# Mutating a nanobody against the bacterial toxin RelE

## The starting design

The target was the bacterial toxin RelE: MYELILSPDAEKALSKLQRSDRKLFKQIASAIDQLAGDPFLGKPLVENLKGFHSYRVRDYRILYEIENKFLRVLILQIQHRKEVYR

The starting binder was a 122-residue nanobody: QVQLQESGGGLVQAGGSLRLSCAASGNTGILLYMGWYRQAPGKEREFVASIRLSGKTDYADSVKGRFTISRDNAKNTVYLQMNSLKPEDTAVYYCAVSRSLSSSRDGGFDYWGQGTQVTVSS

The predicted pose of the binder on its target:
Amino acid sequence: MYELILSPDAEKALSKLQRSDRKLFKQIASAIDQLAGDPFLGKPLVENLKGFHSYRVRDYRILYEIENKFLRVLILQIQHRKEVYR
Amino acid sequence: QVQLQESGGGLVQAGGSLRLSCAASGNTGILLYMGWYRQAPGKEREFVASIRLSGKTDYADSVKGRFTISRDNAKNTVYLQMNSLKPEDTAVYYCAVSRSLSSSRDGGFDYWGQGTQVTVSS
Repeated sequence: MYELILSPDAEKALSKLQRSDRKLFKQIASAIDQLAGDPFLGKPLVENLKGFHSYRVRDYRILYEIENKFLRVLILQIQHRKEVYR
Repeated sequence: QVQLQESGGGLVQAGGSLRLSCAASGNTGILLYMGWYRQAPGKEREFVASIRLSGKTDYADSVKGRFTISRDNAKNTVYLQMNSLKPEDTAVYYCAVSRSLSSSRDGGFDYWGQGTQVTVSS
């Protein structure tokens, strides 16, 4: 199992979801558990985002980085997929 | 920083019940892991139960079926419902929380409470 850490941006997004959409909050919390167990479940990204992974939960994505040498996962962003283009 | 306040300890007869609470306050962030540990006189601190942000739980074998851990994420509070208490459950109970998620039961948590005494008499 990997050590999993949230970035400040990811913490802020989760706090907002906890207040606005309790069901989605629980789904993302469950996804975080799954990624800590197997961080390769998400899709590896390419080109300018090479080295990062993405895991989809409904209309949201979890953007994260795997530091395999340290058995560590850093959750970078949790955001609605449409807002990715802004 | 984060402050932890335990409550609910006390003296109870064997077979009785107690409910422990621990509220986290301050700059908590998102607490991915919350748990309870205990330490009896002359013994090392031992794992009792843990609960993740998702609600996934883990229990020491000695308390399975008797203790139930739960959390209220909105209040940053973790609870331990202790039923069918035995004299062997007598200890100081500590809550602990972490902003990181880890598989370790060894108590590498970011923050610890000061403890609450639970005494179970025969």

All structures and outcomes here came from a prediction model, and none was tested experimentally. Residues are numbered sequentially along each chain, not by an antibody scheme.

The nanobody sat across RelE's N-terminal strand and neighbouring helices. In CDR1, I30 packed against target L6, E11 and L14, and L32 against target L6. In CDR2, R52 lay against target M1 and formed a salt bridge with target D33. Binder L53 covered target F25 and A29, while binder S54 rested on A29 and hydrogen-bonded to D33.

In CDR3, L101 made a backbone-to-backbone hydrogen bond with target L4, and S100 and S103 touched target E3 and M1, respectively. Framework N73 added a backbone hydrogen bond to target Q18. Each variant was made from, and compared with, the best design so far, called the working design.

## K56I, S100L and L101Y

This variant came out far behind the starting design in the prediction. Binder K56 had grazed target D33, S100 had rested on target E3, and L101 had bonded to the backbone of target L4. The model could not confidently place the variant. Two bulkier side chains may have crowded the strand, though neither was tested alone.

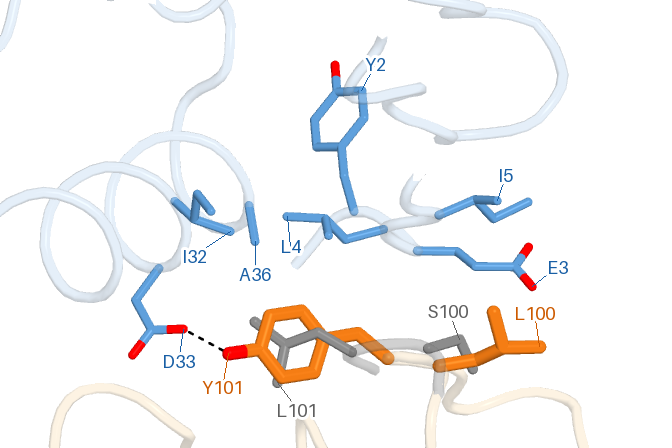
L101Y and S100L near target E3, L4 and I5, with old side chains gray, new ones orange and target residues blue. Here and below, any dashes link polar atoms that lie close in one sampled model; the discussion ignores those that don't recur across predictions.

## L32I, S54R and L101V

Predicted affinity fell sharply with these mutations, and no reliable pose emerged. Binder L32 had packed on target L6, and S54 had hydrogen-bonded to target D33. Arginine could in principle pair with that aspartate, but is much longer than serine. Isoleucine and valine also branch closer to the backbone than leucine, which could have altered the packing.

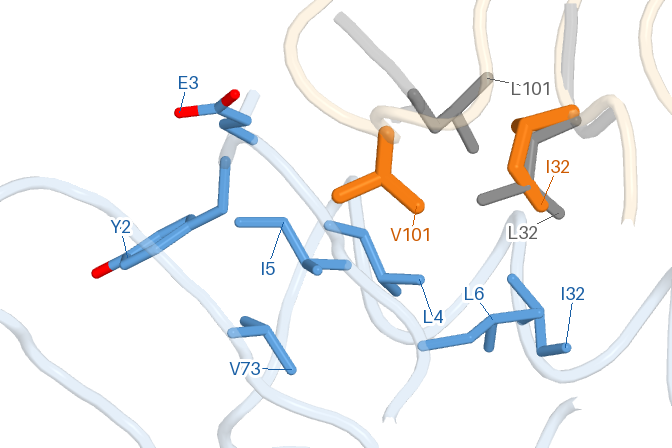
L101V and L32I laid onto the earlier pose, near target L4, I5 and L6.

## I30L, L53P and L101S

The variant scored far below the working design, and its position on RelE was uncertain. Binder I30 and L53 had supplied nonpolar packing against the helices, including target L14 and F25. Proline constrains a loop's backbone, and serine at 101 removed a hydrophobic side chain beside the strand. Any of the changes could have contributed.

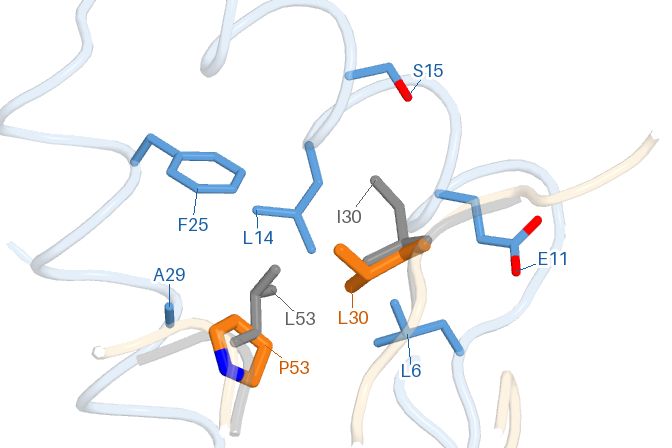
I30L and L53P superimposed on the earlier pose, with target L6, E11, L14, F25 and A29.

## K56R, S100T and S103G

This combination came out behind in the prediction, again without a dependable pose. Binder K56R kept a positive charge near target D33. S100T added a methyl group where serine had met target E3, and S103G removed the side chain at a position touching target M1. These contacts did not single out a cause.

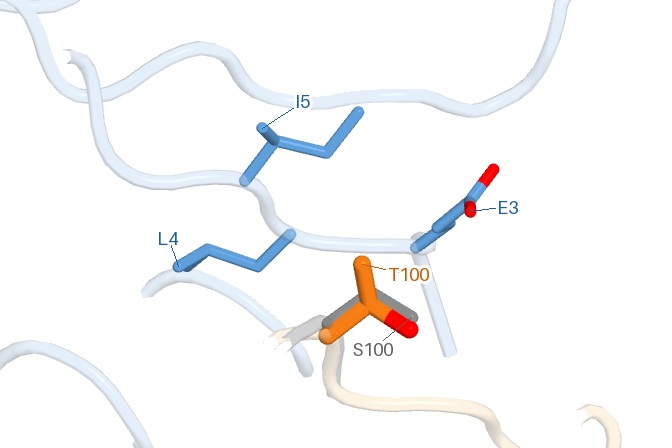
S100T beside target E3, L4 and I5.

## Y33R, T57A and D58Y

Predicted affinity stayed about level. None of these binder positions, in CDR1 and CDR2, touched RelE consistently before or after mutation, which may explain why such different side chains were tolerated. The starting sequence remained the working design.

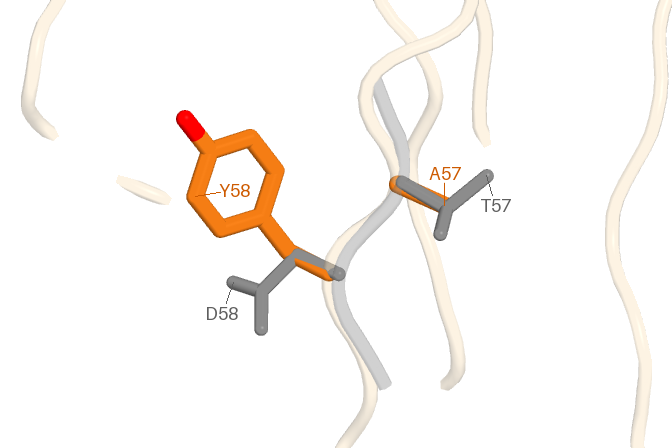
D58Y and T57A, with no target residue close enough to be drawn.

## R52T and K56R

The pair scored well below the working design and could not be docked with confidence. Binder R52 had packed on target M1 and D33 and formed a salt bridge with the latter. Threonine is short and neutral, so it could not reproduce that bridge, and arginine at 56 apparently did not compensate.

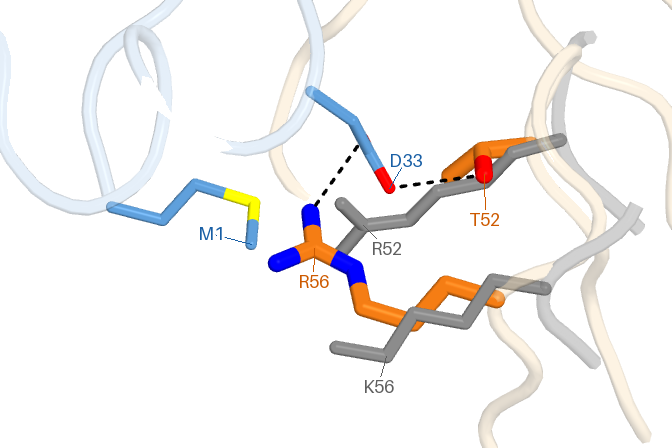
R52T and K56R near target M1 and D33.

## I30Y, R99M and L101F

A large decrease in predicted affinity followed, leaving the binding mode unresolved. Binder R99 had only brushed target L4 and E11, and methionine removed its charge. Aromatic rings replaced both I30, which had packed on target L6, E11 and L14, and strand-bound L101. The rings may have fitted these surfaces poorly.

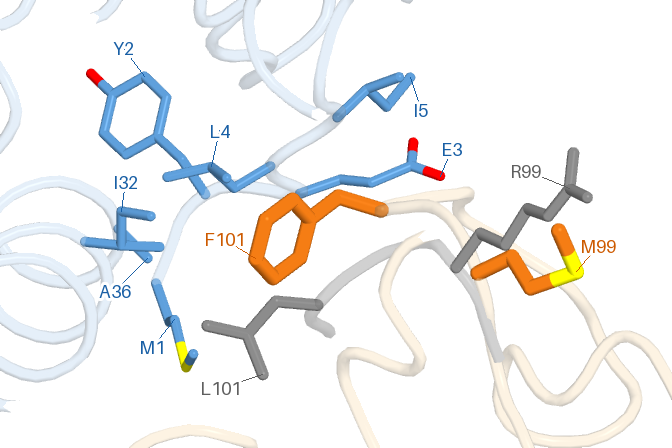
L101F and R99M laid onto the earlier pose, near target residues M1 to I5.

## R52N and R99Y

These mutations put the variant far behind in the prediction, with no trustworthy pose. Asparagine can hydrogen-bond, but lacks the reach and charge that binder R52 had brought to target D33. R99Y also removed a positive charge near target E11, so weaker attraction to these acidic residues was a plausible cause.

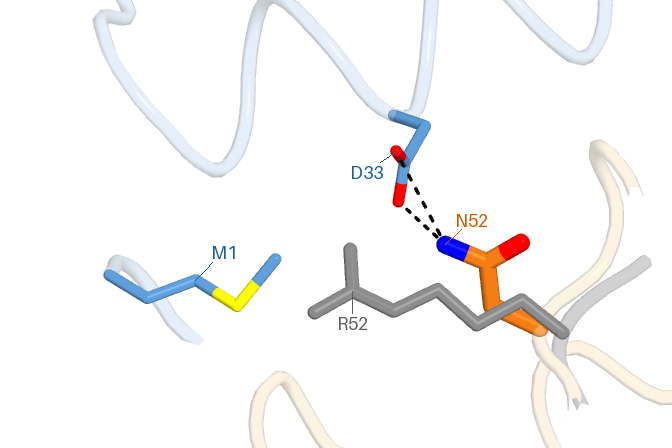
R52N beside target M1 and D33.

## R52Y and S54K

Predicted affinity dropped steeply, and the model settled on no clear arrangement. Both of the binder's polar bonds to target D33, the R52 salt bridge and the S54 hydrogen bond, had involved the replaced residues. Lysine supplied a positive charge two positions along, suggesting that nearby charge alone was insufficient.

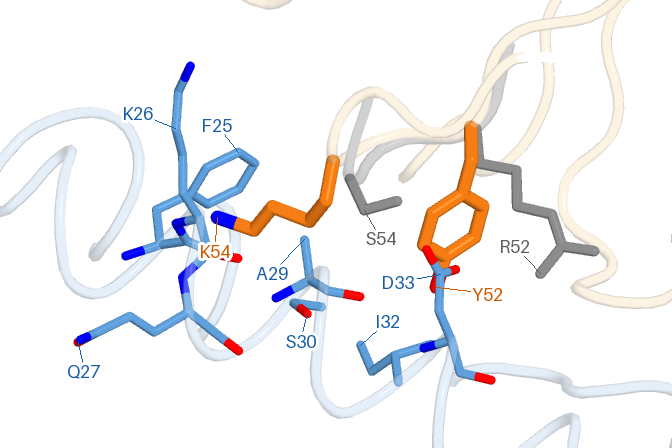
S54K and R52Y overlaid on the earlier pose, near target F25, A29, S30 and D33.

## L32I and R52K

This variant also scored far below the working design and lacked a credible pose. Both binder mutations were conservative. However, isoleucine would present a different shape to target L6, and lysine lacks the broad guanidinium group that arginine offered target D33. Exact geometry seemed to matter at one or both sites.

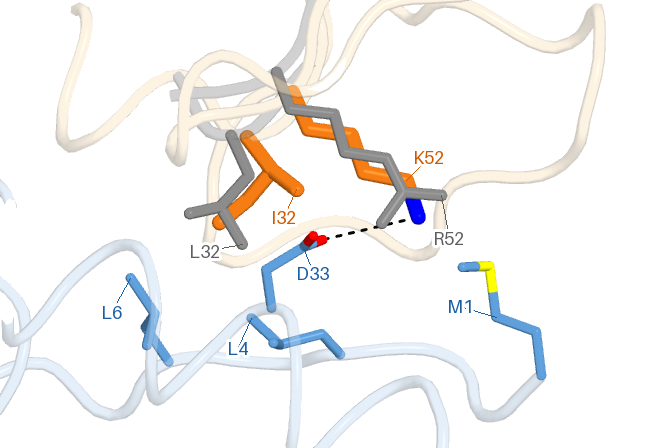
R52K and L32I with target M1, L4, L6 and D33.

## S100A, S102R and S103D

The variant came out ahead in the prediction and became the working design. Binder S102 had barely reached target M1, whereas R102 packed against target E3 and formed a salt bridge with it. Its neighbours loosened their contacts: A100 only skimmed target E3, L4 and I5, and D103 only grazed target M1.

Arginine's length and charge suit a glutamate on a strand, making the new bridge the likeliest source of the gain. No variant isolated it, however.

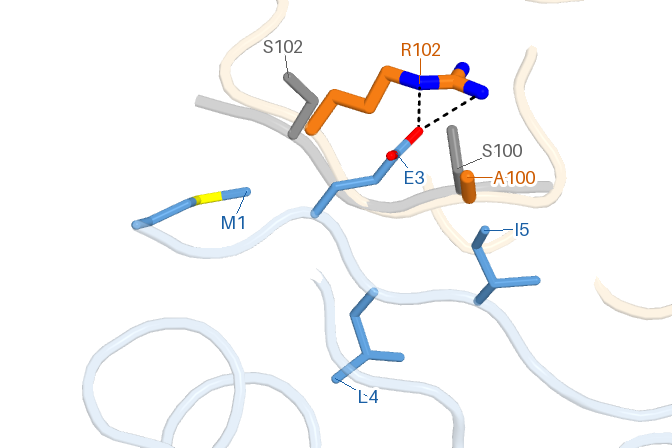
S100A and S102R beside target M1, E3, L4 and I5.

## L32I, R52F and S54I

Against the new working design, predicted affinity decreased greatly, and no pose was convincing. Phenylalanine and isoleucine could replace neither the salt bridge from binder R52 nor the hydrogen bond from S54, probably leaving target D33 facing nonpolar groups. L32I also reshaped the side chain that had met target L6.

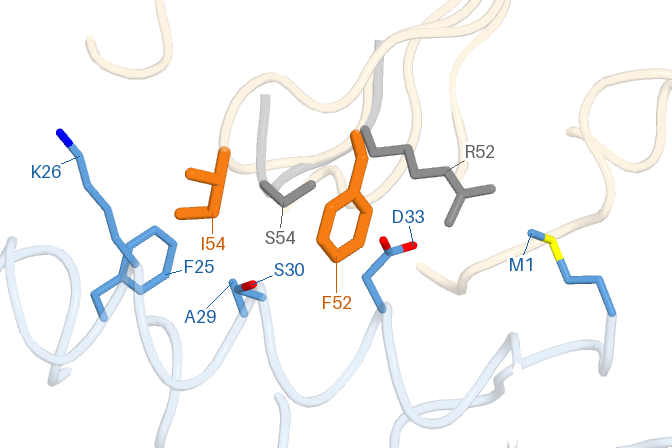
S54I and R52F near target M1, F25, A29 and D33.

## I30P, L32I and A100R

Together these scored far below the working design, with placement on RelE left in doubt. Both CDR1 residues that had packed on target L6 were changed, one to a backbone-constraining proline. Binder A100 had lightly touched target E3, L4 and I5, where arginine may have been too large despite a charge suited to E3.

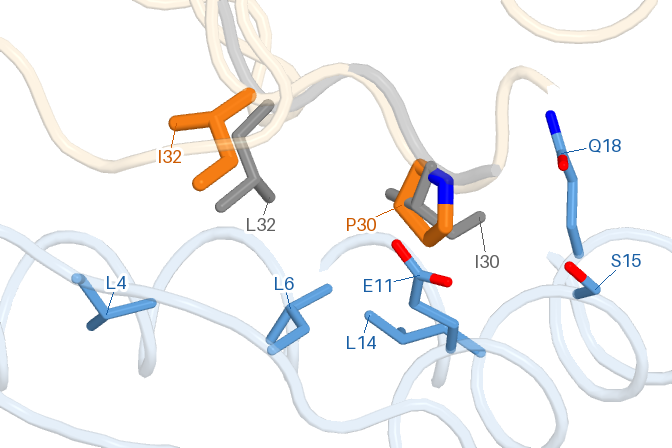
I30P and L32I placed on the earlier pose, with target L6, E11, L14 and S15.

## L32Q, S54Y and L101F

The prediction put this variant a long way behind and gave no firm pose. Glutamine brought a polar group to the binder position that had packed on target L6. Large rings replaced S54, at target A29 and D33, and L101, which lay against target M1 while bonding to L4. Poor fit was plausible at each site.

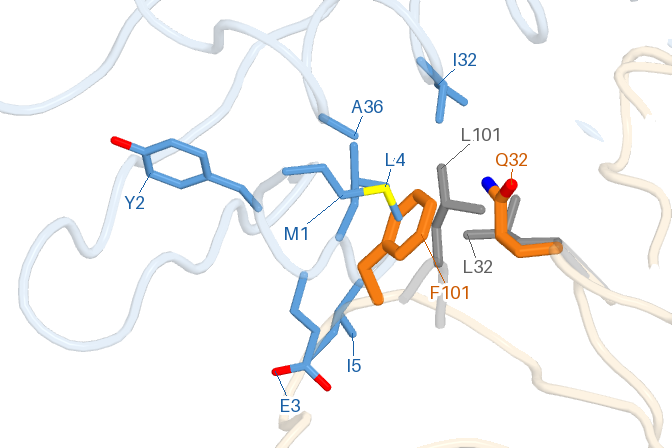
L101F and L32Q laid onto the earlier pose, near target M1, E3, L4 and I5.

## I30T and D103H

Predicted affinity decreased markedly, and the complex could not be modelled reliably. Threonine kept the branching of binder I30 but offered less nonpolar surface to target L6, E11 and L14. Since binder D103 had hardly touched target M1, position 30 was the likelier cause, although histidine's effect was not separated.

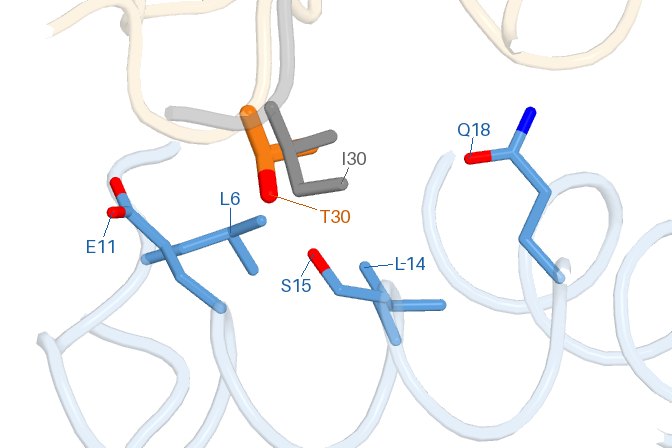
I30T beside target L6, E11, L14, S15 and Q18.

## S54D and K56L

This pair finished far behind in the prediction, without a well-defined pose. Binder S54 had hydrogen-bonded to target D33, so aspartate there would bring like charges together. K56L removed a positive charge that had grazed the same residue. Repulsion may have added to the loss of serine's hydrogen bond.

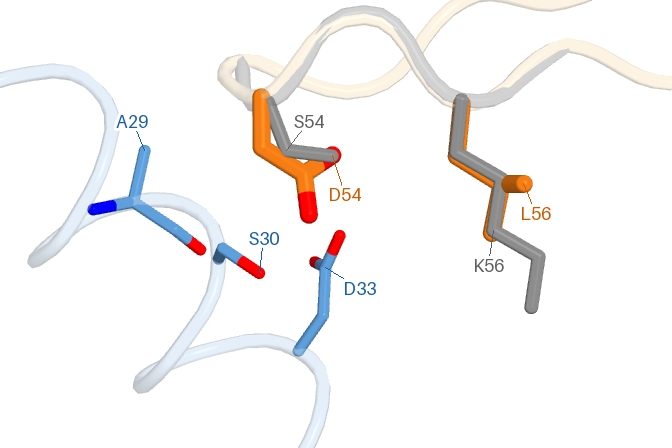
S54D and K56L superimposed on the earlier pose, near target A29, S30 and D33.

## S104G and D106T

The variant scored above the working design and replaced it. Neither CDR3 position made a lasting contact with RelE before or after, so contacts did not explain the gain. Glycine's flexibility or the removal of a negative charge may have helped the loop indirectly.

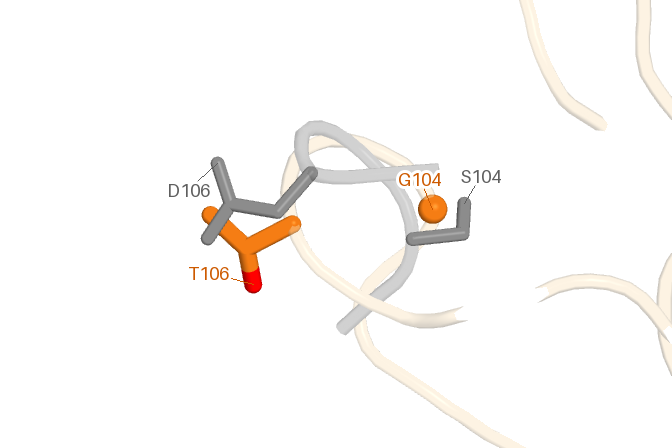
S104G and D106T, with no target residue within drawing range.

## Y33L, K56S and G108N

Predicted affinity increased substantially, and this variant became the working design. Binder positions 33 and 108 stayed out of steady contact with RelE, while S56 grazed target D33 just as K56 had. Elsewhere, binder I30 lost its packing on target L14. The contacts did not account for the improvement, and no single mutation could be credited.

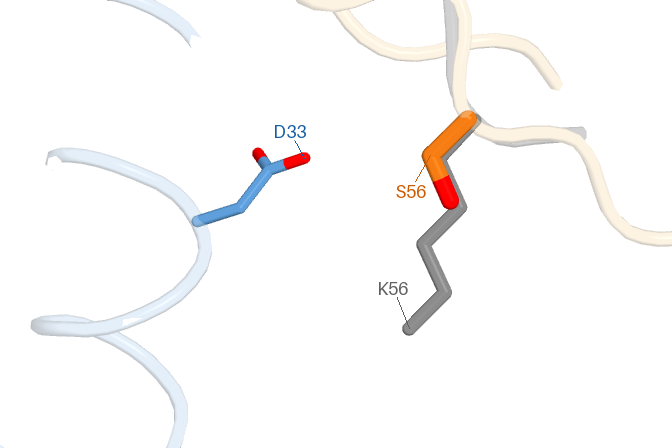
K56S beside target D33.

## The final design

That last variant was the best overall, far ahead of the start in the prediction and with a confidently modelled interface. It carried Y33L, K56S, S100A, S102R, S103D, S104G, D106T and G108N.

Its sequence was: QVQLQESGGGLVQAGGSLRLSCAASGNTGILLLMGWYRQAPGKEREFVASIRLSGSTDYADSVKGRFTISRDNAKNTVYLQMNSLKPEDTAVYYCAVSRALRDGRTGNFDYWGQGTQVTVSS

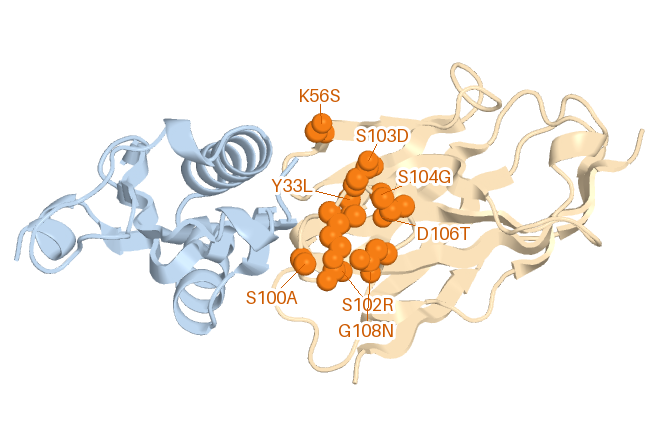
The final complex, with RelE pale blue, the nanobody pale orange and side chains that differ from the start as orange spheres.

## What RelE wants from a binder

The predictions favored aliphatic packing alongside well-placed partners for the target's acidic residues. In the final design, binder I30 packed on target L6, E11 and S15, L32 on target L6, and L53 on target F25 and A29. Binder L101 lay against target M1 and kept its backbone bond to target L4, while framework N73 kept its bond to target Q18.

At target D33, the favored arrangement was a salt bridge from binder R52 and a hydrogen bond from the small S54. At target E3, it was a second salt bridge from binder R102, with a small residue at 100.

Every variant that changed binder position 30, 32, 52, 53, 54 or 101 fell far behind, even with conservative replacements, though always alongside other mutations. The predictions therefore favored keeping these side chains and avoiding rings, prolines or altered branching there, as well as negative or nonpolar groups facing target D33. The gains came from variants that preserved this core and changed positions with little or no target contact.